# Fitting a helical minibinder to a cyclic nucleotide-binding domain

How do you cover a greasy stretch of helix while also satisfying the charged and polar groups around it? That is the problem posed by this site on a cyclic nucleotide-binding domain-containing protein from a Rhodospirillaceae bacterium.

Target sequence: MSVVDQSPHDSWADSTMAEGNESGSALQILKPDEILFGEGEVGNVAFVVESGTIEISRLSGERPVILAELERGSIFGEMALIDDQPRSATARASRETLVRKIGKKEFLQHLRSSPEAAFEMMQQLVGIIRNLNDKVCLDSWQGGEISDQADAD

Starting minibinder, 89 residues: QADPLTRAVERQVRELRAVPRSDDPEAMRRFSRRVLEEKRPYLTREQQRRAERYMRRFQSEDDPEDRIFLFFLFFMIILYAILQRLLAQ

Structure prediction before any mutation:
């Protein structure tokens, strides 16, 4: 039973091999386009994608900005567990999706026992920050092309 | 090319991996103080108070696993604050 799985990004999908996490009643099926939770909602559970795809988005003005598209093995909704704040983004199923709920106790126990899971979460956040920063630069660059066609022709 | 904020964050995440493994017991304290001072302009007053509270907790925690756990939560608060700032433009 000590076969080592060398996958560096599966720590959340396999975190519950021990007993005690048999609350399989925590599974939830989402239809395409169904919103699991919205930005600003109060929440106290996180989720893992078991199958399908979850789109994470947040409003910038009136338009949603896609922060991530999450597939099997990804955790999301964890911000509310870390600092007891409302949901920081909207989670929507972009196709039929199965998610598993993770309570705060299970989440913190896994995070405490697996520094690698913590690093995976941080790397995911840094990736989101980089992509947002690149996208803002691209939008400014395109917008900055108000290059004087009103001028001096 | 790189936005200086993004580069600094990437460097700090890389350093974060090494700090808990250091033989230097003050390394986490120095790292967290430096990060907080550098990133303070990006934090609201409430975010700063939360980060400082986690920083004080891990500095007084005797259990190494709990100390590392609280250290990670401190840094996660900083990362989320930066993300929120970027989304607000």

At the outset, binder helix 4 lies across the target's nonpolar surface, helix 1 runs alongside, and helix 3 reaches the rim. All structures and outcomes here are computed, with each mutation's effect inferred from a predicted complex and never measured. Each variant is compared with the parent sequence, meaning the best design so far.

## Helices 1 and 4 against the target's helical face

The mutation p.Val9Ala is expected to weaken binding. In helix 1, binder Val9 only grazes target Val126, and alanine makes similarly marginal contact with target Val126 and Ile129. Elsewhere, binder Ile82 gains target Ile129 while binder Ile77 loses target Asp83. These small exchanges don't clearly explain the decline.

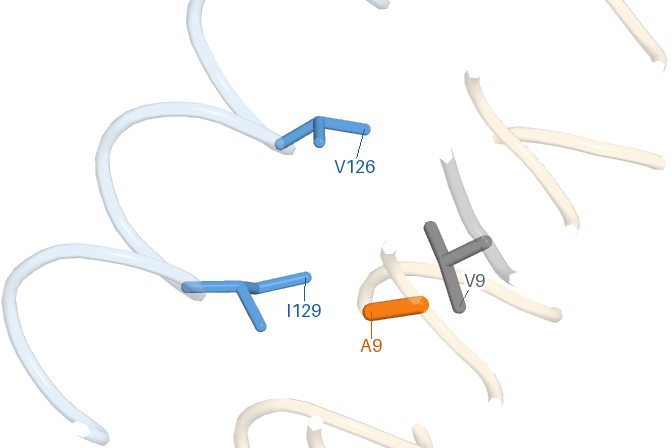
Binder p.Val9Ala, with the old side chain gray, the new one orange, and target Val126 and Ile129 blue. Dashes in these pictures mark polar contacts in a single prediction; the description keeps to bonds found in a majority of the models.

In the prediction, p.Leu86Trp seems highly unfavorable to binding. Binder Leu86, late in helix 4, brushes target Ile129 and Asn133. With tryptophan, the binder cannot be placed reliably, so there are no new contacts to interpret. Possibly the indole needs more room than this position offers.

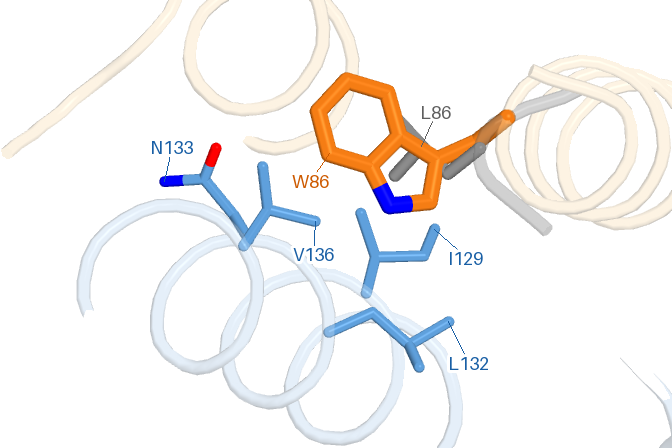
Binder p.Leu86Trp with target Ile129, Leu132, Asn133 and Val136.

With p.Arg17Val in place, the binder is predicted to underperform the parent sequence. Its Arg17, in helix 1, rests against target Phe119 and forms a salt bridge with target Glu116. Valine keeps the nonpolar contact but cannot pair with a charge, a plausible cost. Binder Arg50 also loses its hydrogen bond to the backbone of target Asp83.

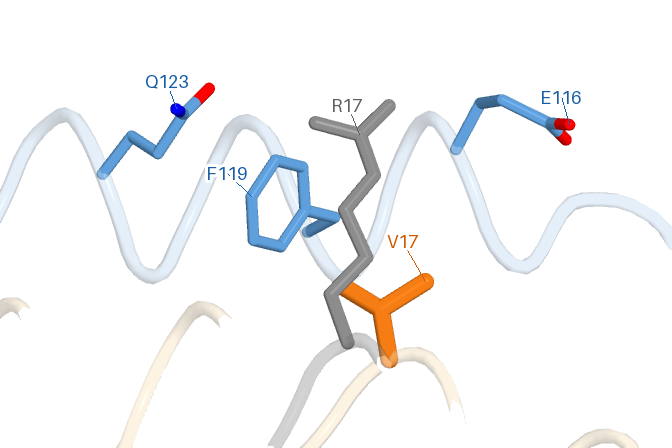
Binder p.Arg17Val with target Glu116, Phe119 and Gln123.

Under p.Leu73Val, computed affinity holds about steady, and the parent sequence stays. Binder Leu73 in helix 4 only skims target Leu111, whereas valine settles against target Ile82. Binder Arg50 and Ile77 both lose their contacts with target Asp83, so gains and losses may cancel.

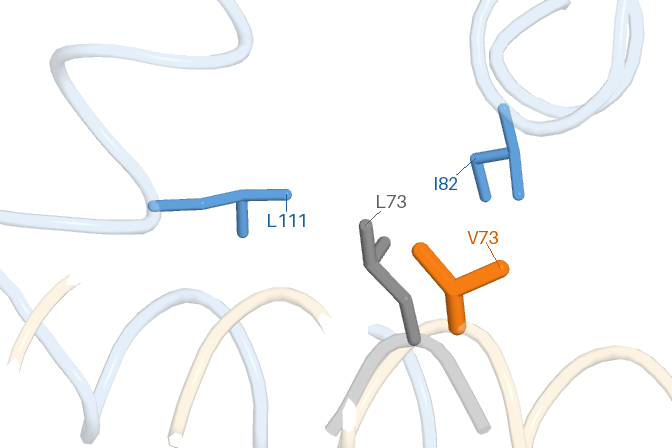
Binder p.Leu73Val with target Ile82 and Leu111.

Weaker binding is expected from p.Val13Met. Both side chains meet target Val126 from helix 1, so the longer one finds no new partner, and binder Ile77 loses target Asp83. Methionine may pay for ordering a flexible chain without getting anything back.

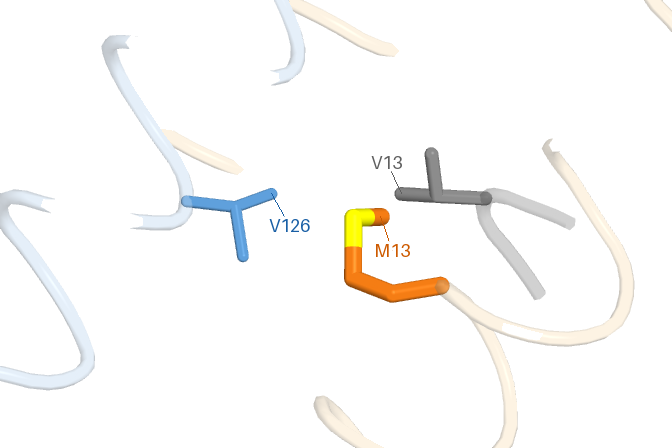
Binder p.Val13Met with target Val126.

Placed in the parent sequence, p.Phe69Trp appears unfavorable to modelled binding. Binder Phe69, early in helix 4, contacts target Leu108, Leu111 and Arg112. Tryptophan keeps only Leu108, and the binder shifts on the target, suggesting that the larger ring fits this patch poorly.

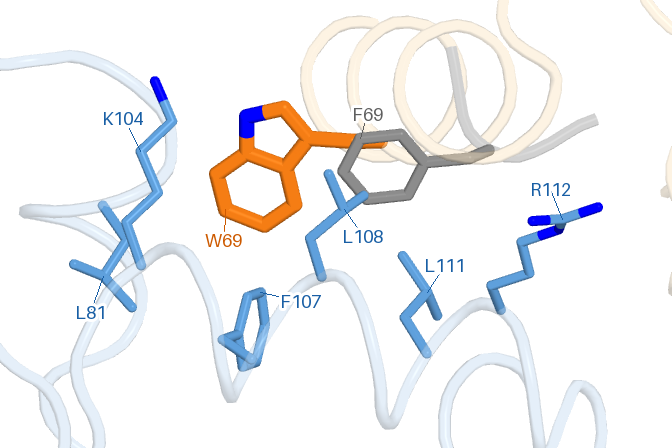
Binder p.Phe69Trp with target residues including Leu108, Leu111 and Arg112.

Carrying p.Leu16Asn, the binder falls short of the parent sequence in predicted binding. Its Leu16, in helix 1, lies against target Met122, while asparagine hardly reaches target Phe119. The binder repositions, gaining contacts through its Val19 and Leu87 but losing others through Thr6, Val13 and Ile77. A polar amide is probably a poor cover for this oily surface.

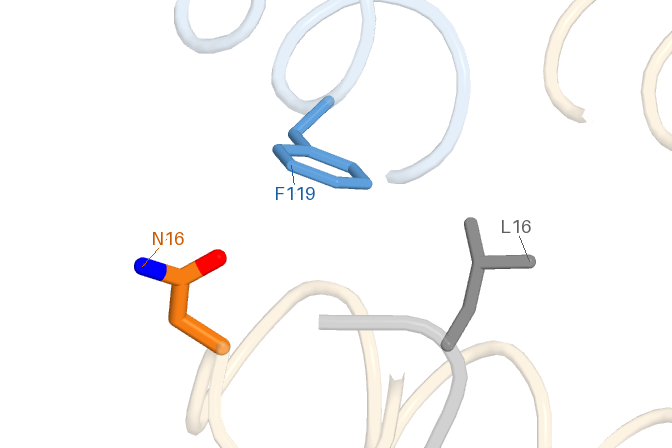
Binder p.Leu16Asn with target Phe119, the old binder overlaid on the new pose.

Predicted affinity goes down under p.Leu79Phe. From helix 4, binder Leu79 nestles among target Met122, Leu125 and Val126. Phenylalanine keeps Leu125 but trades the others for target Ile129. Binder Leu87 gains a backbone hydrogen bond to target Ser60, while contacts with target Asp83 are lost. A flat ring may match this spot less well than a branched chain.

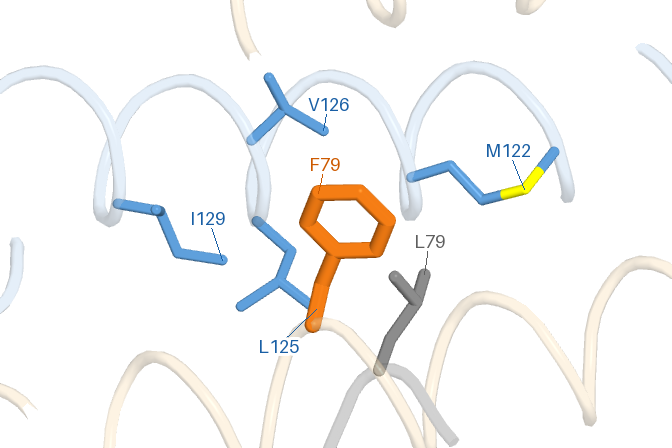
Binder p.Leu79Phe with target Met122, Leu125, Val126 and Ile129.

The mutation p.Phe69Leu is expected to improve binding, and it enters the parent sequence. Leucine retains target Leu108 and Leu111 but gives up the ring's contact with target Arg112. That arginine now forms a salt bridge with binder Asp63 and touches binder Glu65. Given the tryptophan result, a reasonable inference is that leucine covers the nonpolar patch while leaving the arginine room to meet acidic partners.

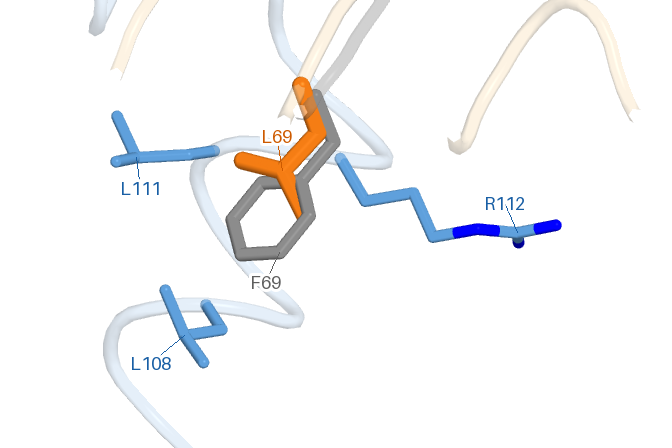
Binder p.Phe69Leu with target Leu108, Leu111 and Arg112.

## The start of helix 1 and the middle of helix 4

Added to this new parent sequence, p.Ala8Arg seems unfavorable to predicted binding. Binder Ala8 has no consistent target contact, whereas arginine reaches target Trp141 in a shifted complex. Despite some new packing, binder Asp3 and Thr6 lose target Asn133, and binder Arg17 ends up near target Arg130. The lost contacts and the neighboring positive charges probably outweigh the gain.

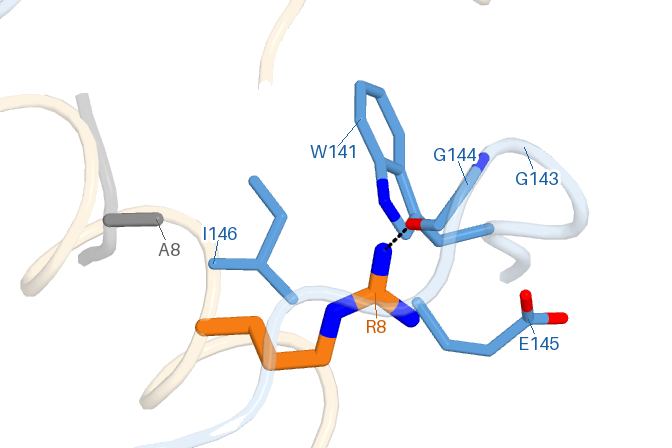
Binder p.Ala8Arg with target Trp141, Glu145 and Ile146, the old binder overlaid on the new pose.

With p.Met76Leu, the binder is predicted to outperform the parent sequence, so this mutation is carried forward alongside p.Phe69Leu. Binder Met76, midway along helix 4, touches target Ile82, Met121, Met122 and Leu125. Leucine keeps all but Leu125, so the contacts alone don't explain the improvement. Having fewer rotatable bonds, it may lose less freedom on burial.

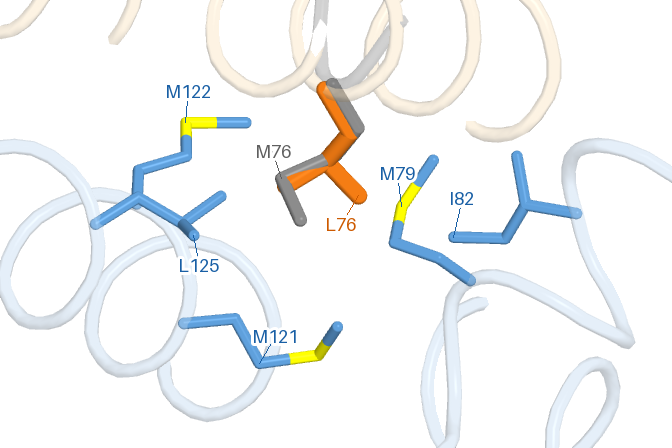
Binder p.Met76Leu with target Met79, Ile82, Met121, Met122 and Leu125.

Under p.Thr6Leu, computed affinity drops sharply. Binder Thr6 leans on target Arg130 and hydrogen-bonds to target Asn133. Leucine touches both but has no hydroxyl to offer, and binder Asp3 loses its own hydrogen bond to that asparagine. Binder Leu79 picks up target Ile129, but added packing apparently cannot replace this polar network.

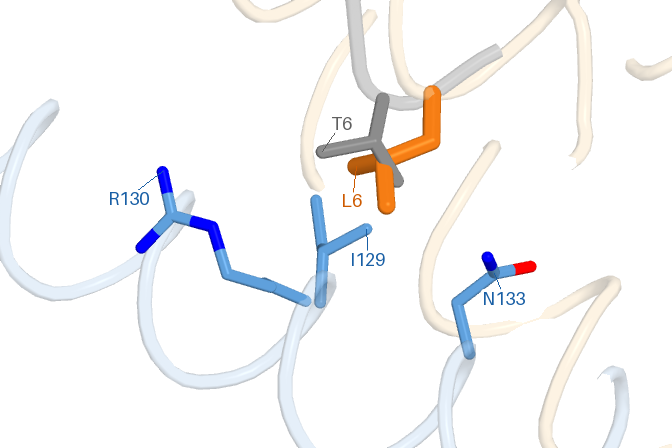
Binder p.Thr6Leu with target Ile129, Arg130 and Asn133.

## Helix 4 and the neighboring rim

The mutation p.Leu73Asp is expected to weaken binding severely. In the current parent sequence, binder Leu73 sits against target Ile82 and Leu108. Aspartate yields no trustworthy placement of the binder. Since valine was tolerated here earlier, the likely trouble is the cost of stripping water from a carboxylate among nonpolar neighbors.

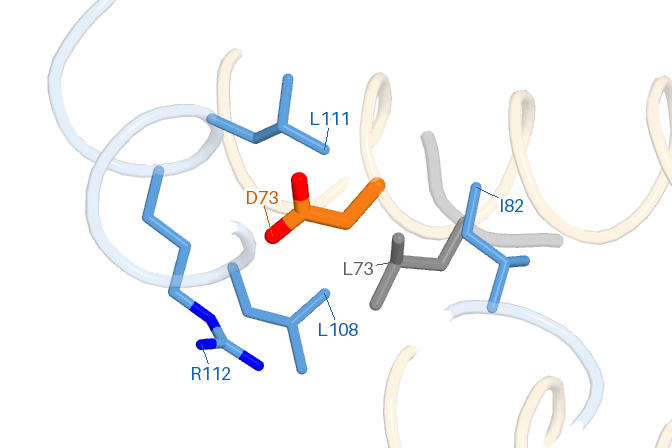
Binder p.Leu73Asp with target Ile82, Leu108, Leu111 and Arg112.

Modelled in the parent sequence, p.Leu69Ile looks strongly unfavorable to binding. Binder Leu69 now contacts target Leu111, and isoleucine keeps that contact while adding target Arg112. Nothing there accounts for so large a fall. Branching next to the backbone may suit the helix less well or crowd the arginine. Either way, size alone cannot be the rule, because these residues are isomers.

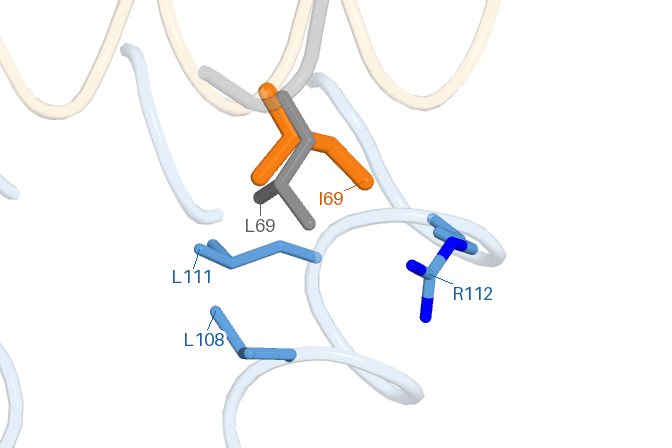
Binder p.Leu69Ile with target Leu108, Leu111 and Arg112.

With p.Ile77Val in place, the binder trails the parent sequence in predicted binding. Its Ile77, in helix 4, now presses against target Ile82, which valine only just reaches. Removing a single carbon probably loosens the packing.

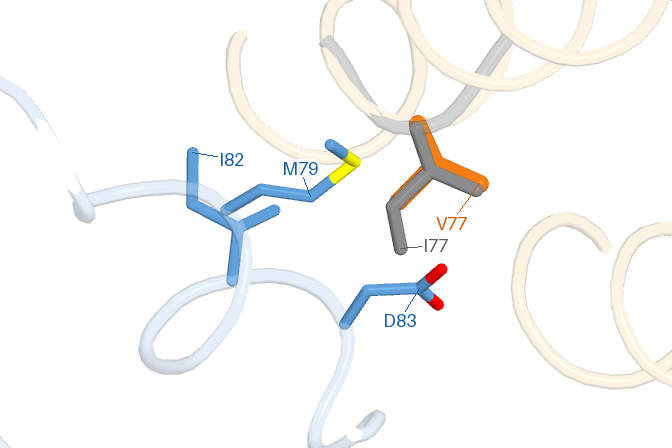
Binder p.Ile77Val with target Met79, Ile82 and Asp83.

Modelled affinity declines under p.Arg50Thr. From helix 3, binder Arg50 lies against target Asp83 and Gln85, forming a salt bridge with the aspartate. Threonine makes no lasting target contact, presumably lacking both reach and charge. Packing also rearranges around target Phe119, which loses binder Leu16 and Phe72 but gains binder Val13.

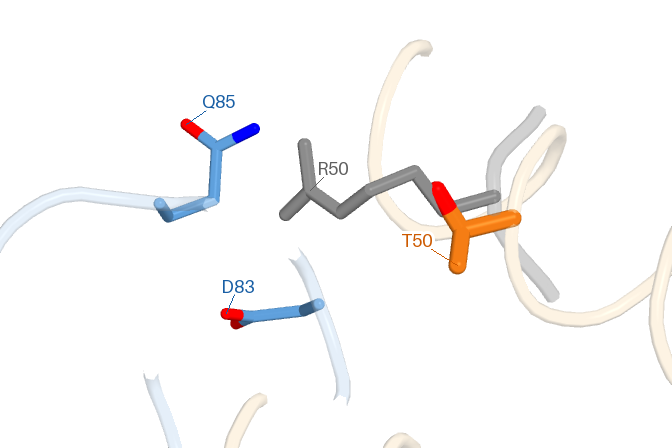
Binder p.Arg50Thr with target Asp83 and Gln85.

Much weaker binding is expected from p.Leu79Tyr. Like phenylalanine, tyrosine keeps target Leu125 and exchanges target Met122 and Val126 for Ile129. This time the binder also moves, and its Asp3 and Thr6 lose their hydrogen bonds to target Asn133. Both rings seem to be the wrong shape, and the hydroxyl may add a burial penalty.

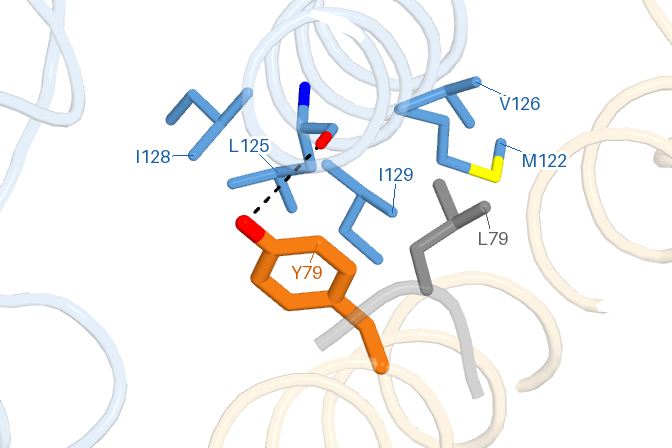
Binder p.Leu79Tyr with target Met122, Leu125, Val126, Ile128 and Ile129.

## The whole interface

The best design is p.Phe69Leu/p.Met76Leu. It is predicted to bind far better than the starting design, with a confidently modelled interface.

Final sequence: QADPLTRAVERQVRELRAVPRSDDPEAMRRFSRRVLEEKRPYLTREQQRRAERYMRRFQSEDDPEDRILLFFLFFLIILYAILQRLLAQ

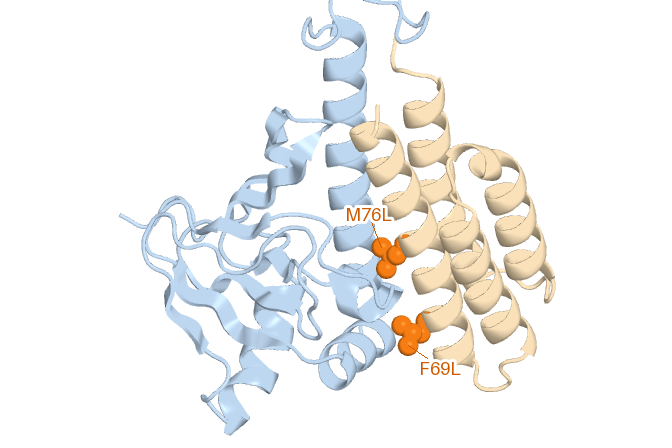
The final complex, with the target pale blue, the binder pale orange, and the side chains of p.Phe69Leu/p.Met76Leu as orange spheres.

The predictions favor a closely fitted nonpolar stripe along binder helix 4. That means leucine at 69 against target Leu111, leucine at 76 against target Ile82, Met121 and Met122, and leucine at 79 against target Met122, Leu125 and Val126. Binder position 73 suits an aliphatic residue, and 77 prefers isoleucine to valine. Binder Phe72, Tyr80, Leu83 and Leu87 extend the stripe, though no variant tests them. Helix 1 supports it with Val9 and Leu16, and does better with valine than methionine at 13.

Around that stripe, the predictions favor matched polar partners. Binder Asp3 and Thr6 hydrogen-bond to target Asn133, binder Glu10 pairs with target Arg130, and binder Arg50 pairs with target Asp83. Binder Asp63, Glu65 and Asp66 gather around target Arg112. Arginine is also preferred to valine at binder position 17, although its initial salt bridge is absent from the final model.

On the binder, the predictions argue against aromatic rings at 69 and 79, isoleucine at 69, tryptophan at 86 and arginine at 8. They also disfavor putting an amide at 16 or a carboxylate at 73, and giving up the hydroxyl at 6 or the long, positive side chain at 50.